The target, an MbtH-like domain-containing protein: MTSVFDRDDIQFQVVVNHEEQYSIWPEYKEIPQGWRAAGKSGLKKDCLAYIEEVWTDMRPLSLRQHMDKAAG

The starting antibody Fv: VH: QVQLVQSGAEVKKPGASVKVSCKASGYVRPFNAVNWVRQAPGQGLEWMGDIMTRIGGTQYDKKFQGRVTMTRDTSISTAYMELSRLRSDDTAVYYCARELDNLDTGDKDDVWGQGTTVTVSS VL: DIQMTQSPSFLSASVGDRVTITCRASQGINSGLAWYQQKPEKAPKRLIYAASTLESGVPSRFSGSGSGTEFTLTISSLQPEDFATYYCQQSNPEPITFGQGTKLEIK

Predicted starting complex, target first:
């Protein structure tokens, strides 16, 4: 089913949470609590391409920091 | 070949609540919304709302605002729709539906659950 | 909210006929329109999205056109498996709304 989130012809923004996890969000809508703008906007495909480029470690930030402390 | 499998039919009394589940039976990318649509007997399709599965952000049609809650559990690839304070005109088939992006081909996949019949009668 | 009005509500046609169903939006929706086919006791099946983009696996006899407020679904040569109810659906803006449906019966 087609929804606003599935449109290829509207503007989205890339958003990020405190765990450095990424998503897309329609640019005209208020960003939900717990998320902030990541500084990239564009069509859905451009935002997804950006996420693929920048989100290379999909582990939540808190887990990454825990593992880094354990290593040393 | 993603399938959406919904929970079974429900019979409820006026004033009760119902919670319908919608489980993806294959790999599902997290960037798409799950929509909830209902259809009363002999009637057309009525959008109730959606949930963006990664963020958990929801949008509800104002007709259902205050009575509907949409949630998800990403660990089991399942979305939920709960409708409270049921009345006889809530009798309908409730569908979950989503669009999936095939990033390899650029195709879009339209996926609907099989529907969940909810009957509200005294 | 955007009202989606389909016409006709009921249509009887013969195998081989060209069938046209129209959908009118109460205000502009650009190309944010999809067409669905629904058979009895089945979930709807999307045929067309973005007004004119044919879903993968849908026969080429189906086509969609229009933008703004007026949209058409055309079946160029009606087949026996095409009798169903057809719905249009807009996705911009929320709330998402459907047309009332067009029931297509074969003579």
């Amino acid at each position: 089913m087609t929804s606003v989130f599935d449109r290829d012809d509207i503007q989205f923004q890339v958003v990020v949470n405190h765990e450095e996890q990424y998503s897309i969000w329609p640019e005209y809508k208020e960003i939900p609590q717990g998320w902030r703008a990541a500084g990239k906007s564009g069509l859905k495909k451009d935002c997804l391409a950006y996420i693929e480029e920048v989100w290379t470690d999909m582990r939540p930030l808190s887990l990454r920091q825990h593992m880094d402390k354990a290593a040393g | 070949q993603v399938q959406l499998v919904q929970s079974g039919a429900e019979v409820k009394k006026p004033g009760a609540s119902v919670k319908v589940s919608c489980k993806a039976s294959g790999y599902v990318r997290p960037f798409n919304a799950v929509n909830w649509v209902r259809q009363a007997p002999g009637q057309g399709l009525e959008w109730m709302g959606d949930i963006m599965t990664r963020i958990g952000g929801t949008q509800y049609d104002k007709k259902f605002q205050g009575r509907v809650t949409m949630t998800r559990d990403t660990s089991i690839s399942t979305a939920y729709m709960e409708l409270s304070r049921l009345r006889s005109d809530d009798t309908a088939v409730y569908y979950c539906a989503r669009e999936l992006d095939n990033l390899d081909t650029g195709d879009k996949d339209d996926v609907w659950g099989q529907g969940t019949t909810v009957t509200v009668s005294s | 909210d955007i009202q989606m009005t389909q016409s006709p509500s009921f249509l009887s046609a013969s195998v081989g006929d060209r069938v046209t169903i129209t959908c009118r939006a109460s205000q502009g929706i650009n190309s944010g329109l999809a067409w669905y086919q629904q058979k009895p006791e089945k979930a709807p099946k999307r045929l067309i999205y973005a007004a004119s983009t044919l879903e993968s696996g849908v026969p080429s006899r189906f086509s969609g056109s229009g933008s703004g407020t007026e949209f058409t679904l055309t079946i160029s040569s009606l087949q026996p498996e095409d009798f169903a109810t057809y719905y249009c659906q807009q996705s911009n803006p929320e709330p998402i709304t459907f047309g009332q449906g067009t029931k297509l019966e074969i003579k």

At the site, the target's Met1 reaches between VH and VL. Nearby lie a hydrophobic surface around Phe5, Trp25 and Trp35, a helix bearing Leu48 and Ile51, and a charged stretch from Asp6 to Asp9. Binder residues are marked VH or VL and numbered sequentially along each chain; unmarked residues are the target's. All structures and binding effects here are computed, not measured.

VL Glu94, in CDR-L3, touches Val4 and hydrogen-bonds to Tyr28. What does VL p.Glu94Asp do?

Result: Computed binding is about level, and the start remains the running best. The shorter acid keeps Tyr28 and trades Val4 for a salt bridge to Lys29, perhaps an even exchange.

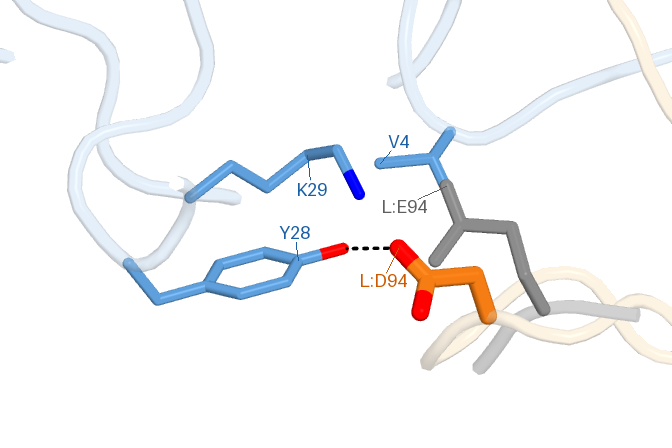
VL p.Glu94Asp, with the old side chain gray, the new one orange, and target Val4, Tyr28 and Lys29 blue. Dashes in these pictures mark polar contacts in a single prediction; the description keeps to bonds found in a majority of the models.

VH Asp110, in CDR-H3, hydrogen-bonds to the Met1 backbone, while VL Asn92, in CDR-L3, rests against Arg7. How does VH p.Asp110Arg with VL p.Asn92Ser fare?

Result: Computed binding goes down. The mutant cannot be placed reliably on the target, so contacts offer no explanation, and neither change can be singled out.

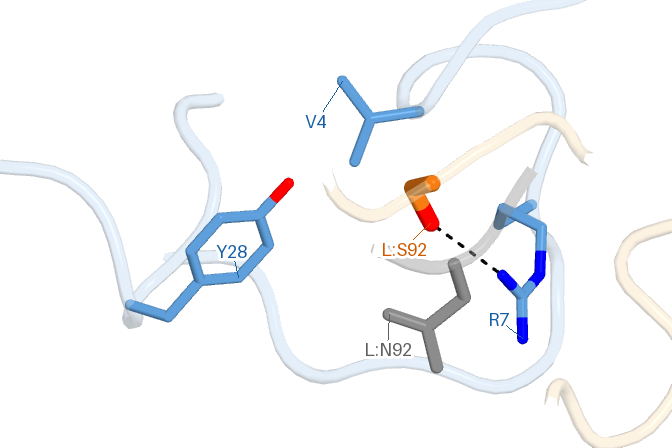
VL p.Asn92Ser with Val4, Arg7 and Tyr28.

VH Ala33, in CDR-H1, lies against Phe5. What follows from VH p.Ala33Val?

Result: The mutant comes out behind in the prediction. Valine still meets Phe5, but VH Arg54 loses Ser23. The branched side chain may nudge the neighbouring loop.

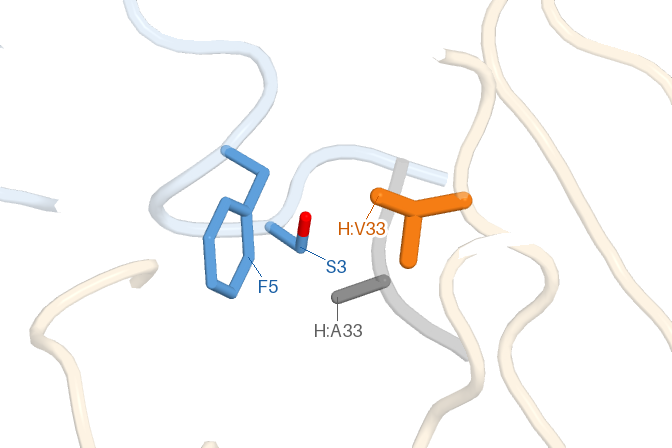
VH p.Ala33Val with Ser3 and Phe5.

VH Arg54, in CDR-H2, leans on Ser23 and Trp55. How does VH p.Arg54Ser compare?

Result: Computed binding goes up, making this the running best. Serine hydrogen-bonds to Ser23, while VH Phe31 gains contact with Ser23 and a backbone hydrogen bond to Lys44. A small polar residue probably lets both loops settle.

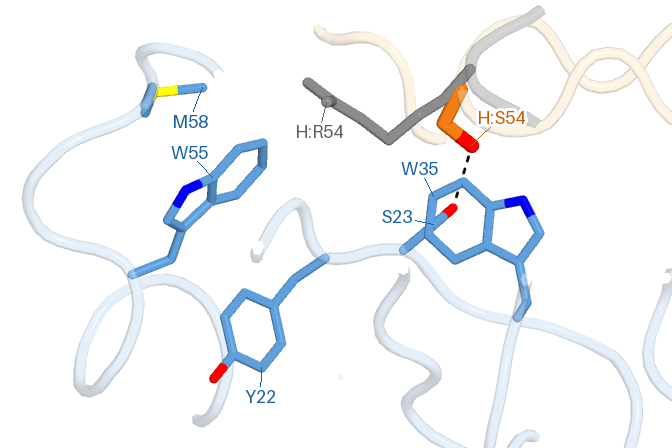
VH p.Arg54Ser with Ser23, Trp35 and Trp55.

VH Phe31, in CDR-H1, now touches Ser23, Leu48 and Ile51. What happens with VH p.Phe31Tyr?

Result: The prediction hardly moves, and the change is not kept. Tyrosine loses Ile51 but holds the other contacts, suggesting that its hydroxyl adds little to the ring.

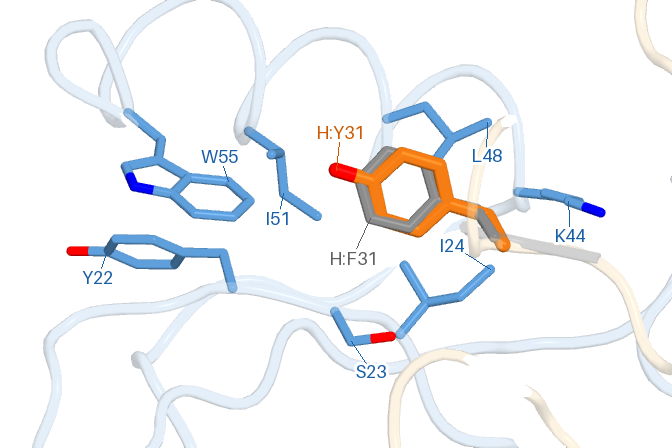
VH p.Phe31Tyr with Ser23, Leu48 and Ile51.

VL Gly32, in CDR-L1, only grazes Arg7. What is the effect of VL p.Gly32Asn?

Result: Computed binding holds steady, and the running best stands. Asparagine hydrogen-bonds to Arg7 and Asp9, but VL Ser91 loses its contacts with Ser3 and Arg7, which may cancel the gain.

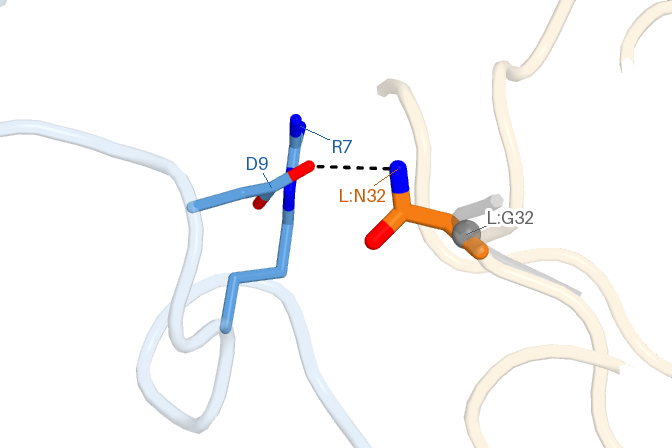
VL p.Gly32Asn with Arg7 and Asp9.

In CDR-H1, VH Arg29 brushes Leu48, and VH Phe31 covers Ser23, Leu48 and Ile51. Where does VH p.Arg29Gly with VH p.Phe31Trp rank?

Result: It roughly ties in the prediction and is set aside. Glycine makes no lasting contact, while tryptophan keeps the old ring's partners and adds Tyr22. This patch seems to accept various aromatics.

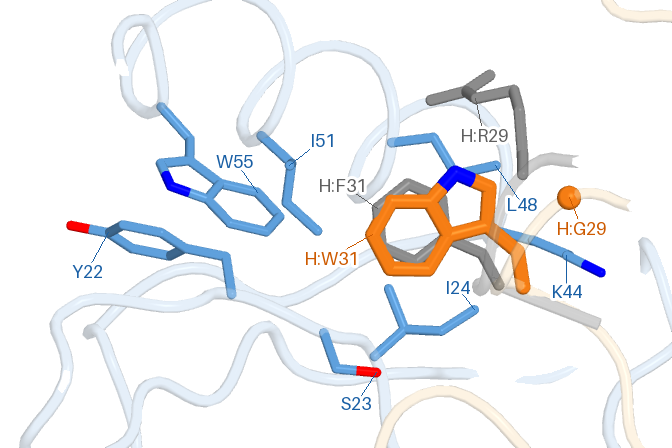
VH p.Phe31Trp and VH p.Arg29Gly with Tyr22, Ser23, Leu48 and Ile51.

VH Arg98, in CDR-H3, has only marginal contact with Met1. What does VH p.Arg98Tyr do?

Result: The mutant scores below the running best in the prediction. It gains a backbone hydrogen bond with Met1, but bonds to Lys44, Asp6 and Arg7 disappear elsewhere. The ring may disturb how the loops sit together.

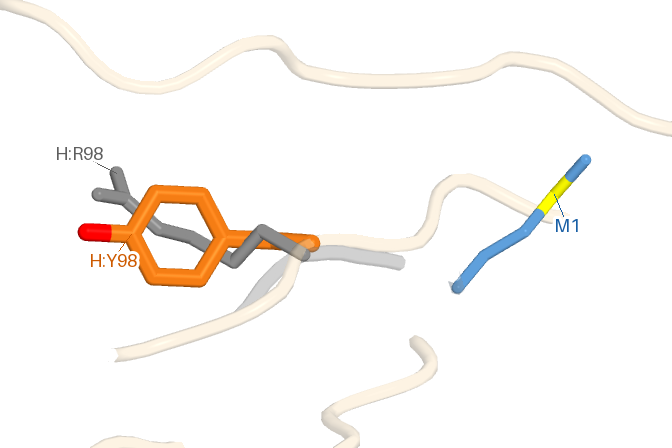
VH p.Arg98Tyr with Met1.

VH Met52, in CDR-H2, lies across Phe5, Ile24 and Trp25, and VL Gly32 skims Arg7. What comes of pairing VH p.Met52Leu with VL p.Gly32Asn?

Result: The pair comes out ahead in the prediction, and both changes are carried forward. Leucine keeps methionine's partners, and asparagine hydrogen-bonds to Asp9. New hydrogen bonds also link VH Ala33 to Asp6, VH Asn35 to Met1 and VH Asp50 to Ser3. Since asparagine alone was neutral, leucine probably drives the gain, by itself or in combination; its less flexible side chain may suit this aromatic surface.

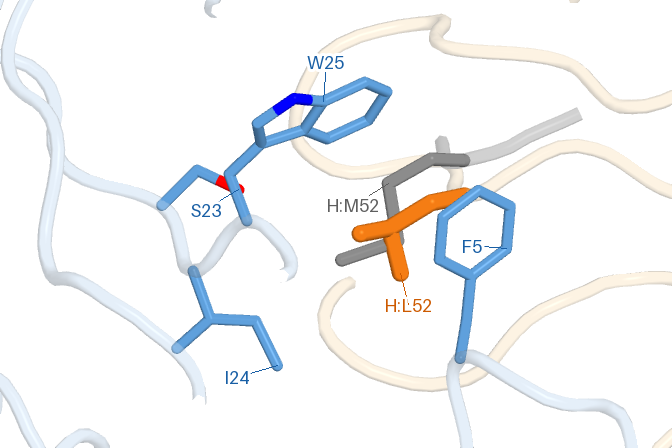
VH p.Met52Leu with Phe5, Ile24 and Trp25.

VH Ile55, in CDR-H2, nestles among Ser23, Trp25, Pro32 and Trp35, while VH Ala97, in CDR-H3, touches Met1. How does VH p.Ile55Leu with VH p.Ala97Leu fare?

Result: Computed binding is much the same, and neither change is kept. Both leucines retain the earlier partners. VH Trp112 loses Met1 while VL Tyr36 gains a hydrogen bond to it, suggesting that the pocket merely rearranges.

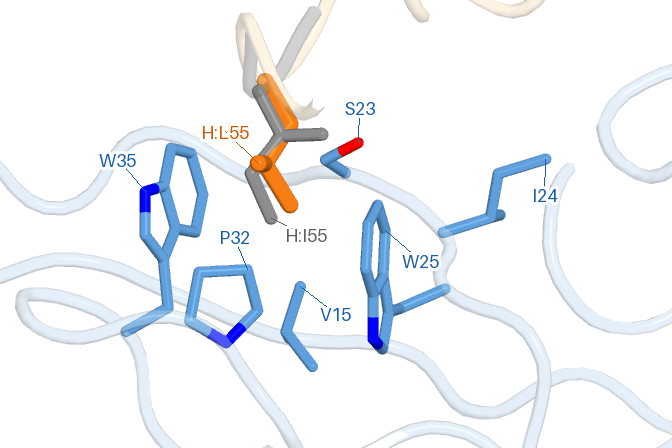
VH p.Ile55Leu with Ser23, Trp25, Pro32 and Trp35.

VH Ser54 hydrogen-bonds to Ser23, and VL Asn92 to Arg7. What follows from VH p.Ser54Leu with VL p.Asn92Arg?

Result: Computed binding goes down sharply. Leucine gives up the Ser23 bond and touches Gln21 and Trp35, while arginine holds Arg7 only through a backbone hydrogen bond. Losing a polar partner and bringing positive charges together could both hurt, but their effects cannot be separated.

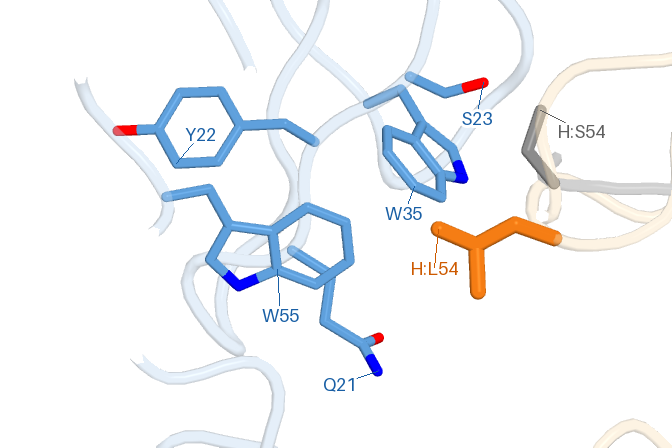
VH p.Ser54Leu with Gln21, Ser23 and Trp35.

VH Ile55 contacts Ser23, Trp25, Pro32 and Trp35, and nearby VH Gly57 just reaches Phe5 and Trp25. How does VH p.Ile55Ser with VH p.Gly57Val compare?

Result: The mutant comes out behind in the prediction. Serine hydrogen-bonds to Ser23 but leaves Trp25 and Pro32. Valine meets Phe5, Trp25 and Trp35, and VH Ser54 loses its Ser23 bond. Lost hydrophobic cover, crowding by valine or both may be responsible.

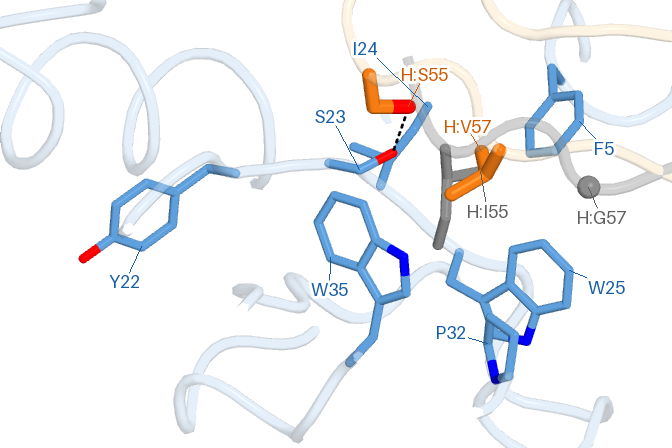
VH p.Ile55Ser and VH p.Gly57Val with Phe5, Ser23, Trp25, Pro32 and Trp35.

VH Phe31 sits against Ser23, Leu48 and Ile51, while VH Asp50, in CDR-H2, hydrogen-bonds to Ser3 and touches Phe5. What happens with VH p.Phe31Tyr plus VH p.Asp50Phe?

Result: Computed binding goes down. Tyrosine trades Ile51 for Ile24, and the new phenylalanine meets Phe5 and Lys29 but cannot hydrogen-bond to Ser3. Tyrosine was neutral in an earlier background, so replacing the aspartate is the likelier cause.

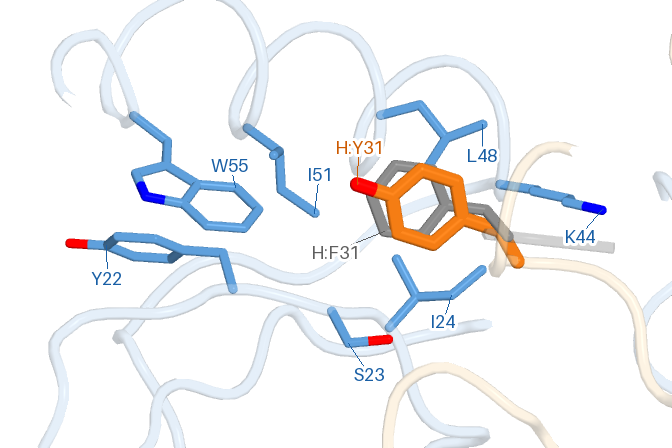
VH p.Phe31Tyr with Ser23, Ile24, Leu48 and Ile51.

VH Ile55 still faces Ser23, Trp25, Pro32 and Trp35. What does VH p.Ile55Leu do alone?

Result: Predicted binding is essentially unchanged, as are the contacts, and isoleucine stays. Hydrophobic bulk seems to matter more here than where the side chain branches.

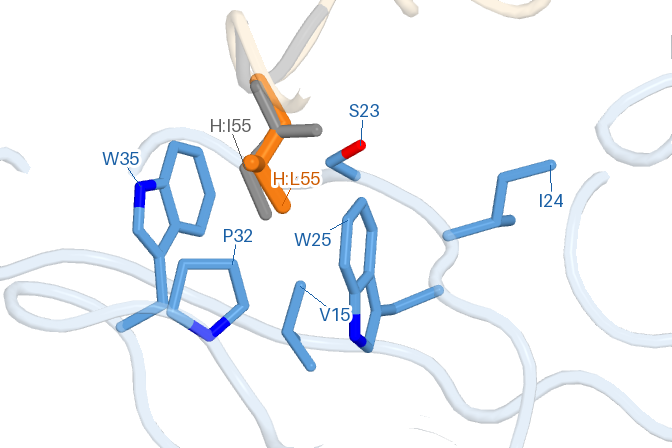
VH p.Ile55Leu with Trp25, Pro32 and Trp35.

VH Ala33 touches Phe5 and now makes a backbone hydrogen bond to Asp6. Where does VH p.Ala33Met rank?

Result: In the prediction it scores below the running best. Methionine keeps Phe5 but loses the Asp6 bond, and its CDR-H1 neighbours lose bonds to Lys44, Asp6 and Met1. Together with the valine mutant, this suggests room for only a small side chain.

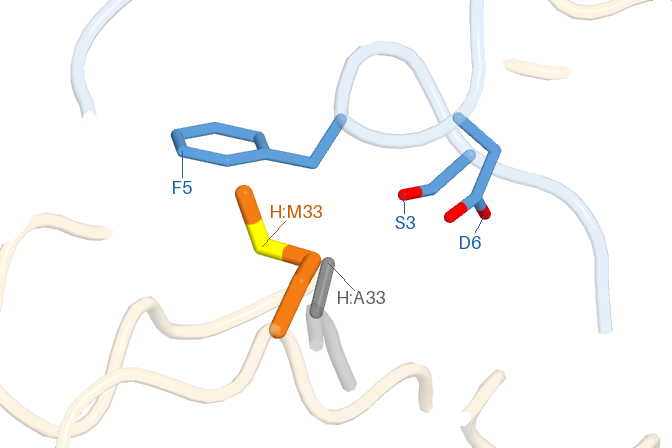
VH p.Ala33Met with Ser3, Phe5 and Asp6.

VH Thr53, in CDR-H2, has no consistent contact with the target. What is the effect of VH p.Thr53Pro?

Result: The mutant scores above the running best in the prediction and replaces it. Proline makes no lasting contact either, although VH Ser54 now fits against Ser23 and VH Leu52 loses Trp25. Contacts alone do not explain the gain; proline may stiffen the loop in a favorable shape.

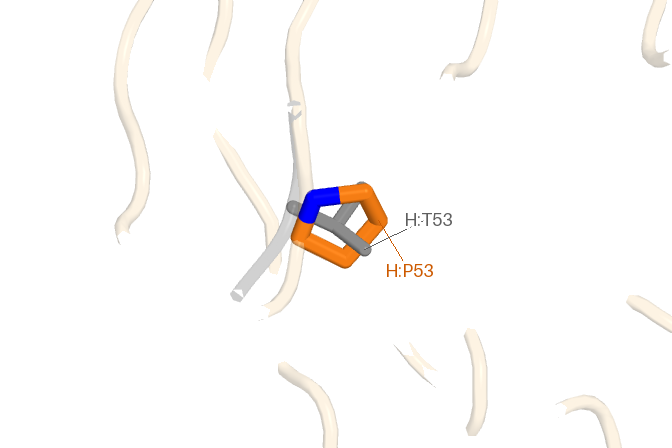
VH p.Thr53Pro, with no target residue near enough to draw.

VH Leu52 now rests on Phe5. How does VH p.Leu52Val fare?

Result: Computed binding goes down. Valine still touches Phe5, but VH Ser54 loses its close fit against Ser23, and VH Gln59 its hydrogen bond to Lys29. A shorter side chain, branched nearer the backbone, may seat the loop less well.

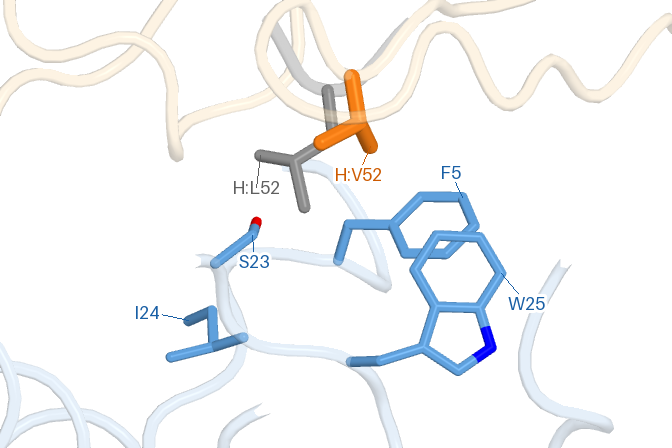
VH p.Leu52Val with Phe5, Ser23, Ile24 and Trp25.

The overall best carries VH p.Met52Leu, VH p.Thr53Pro, VH p.Arg54Ser and VL p.Gly32Asn. It comes out far ahead of the start in the prediction, with a confidently modelled interface.

Its sequence: VH: QVQLVQSGAEVKKPGASVKVSCKASGYVRPFNAVNWVRQAPGQGLEWMGDILPSIGGTQYDKKFQGRVTMTRDTSISTAYMELSRLRSDDTAVYYCARELDNLDTGDKDDVWGQGTTVTVSS VL: DIQMTQSPSFLSASVGDRVTITCRASQGINSNLAWYQQKPEKAPKRLIYAASTLESGVPSRFSGSGSGTEFTLTISSLQPEDFATYYCQQSNPEPITFGQGTKLEIK

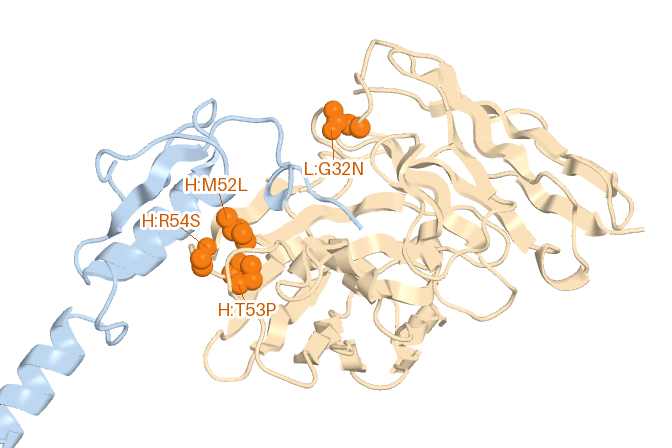
The whole final complex, target pale blue and binder pale orange, with side chains that differ from the start as orange spheres.

Against this target, the predictions favor a binder that encloses Met1 in a largely hydrophobic pocket, here including VH Val37, VH Trp47, VH Trp112, VL Tyr36, VL Ile96 and VL Phe98. Polar partners surround it: VH Asp110 for the Met1 backbone, VH Asp50 for Ser3, VL Asn92 for Arg7 and an acid at VL 94 for Tyr28 and Lys29.

Across the hydrophobic surface, they favor an aromatic at VH 31 against Leu48, alanine at VH 33 and leucine at VH 52 against Phe5, and isoleucine or leucine at VH 55 against Trp25 and Trp35. Proline suits VH 53, next to a small hydrogen-bonding serine at VH 54 for Ser23.

They argue against larger residues at VH 33 or VH 54, valine at VH 52 and tyrosine at VH 98. Less certainly, because the changes came in pairs, they discourage an aromatic at VH 50, serine at VH 55 with valine at VH 57, and replacing VH Asp110 or VL Asn92. Extra contacts alone often leave computed binding no higher, especially when neighbouring residues lose theirs.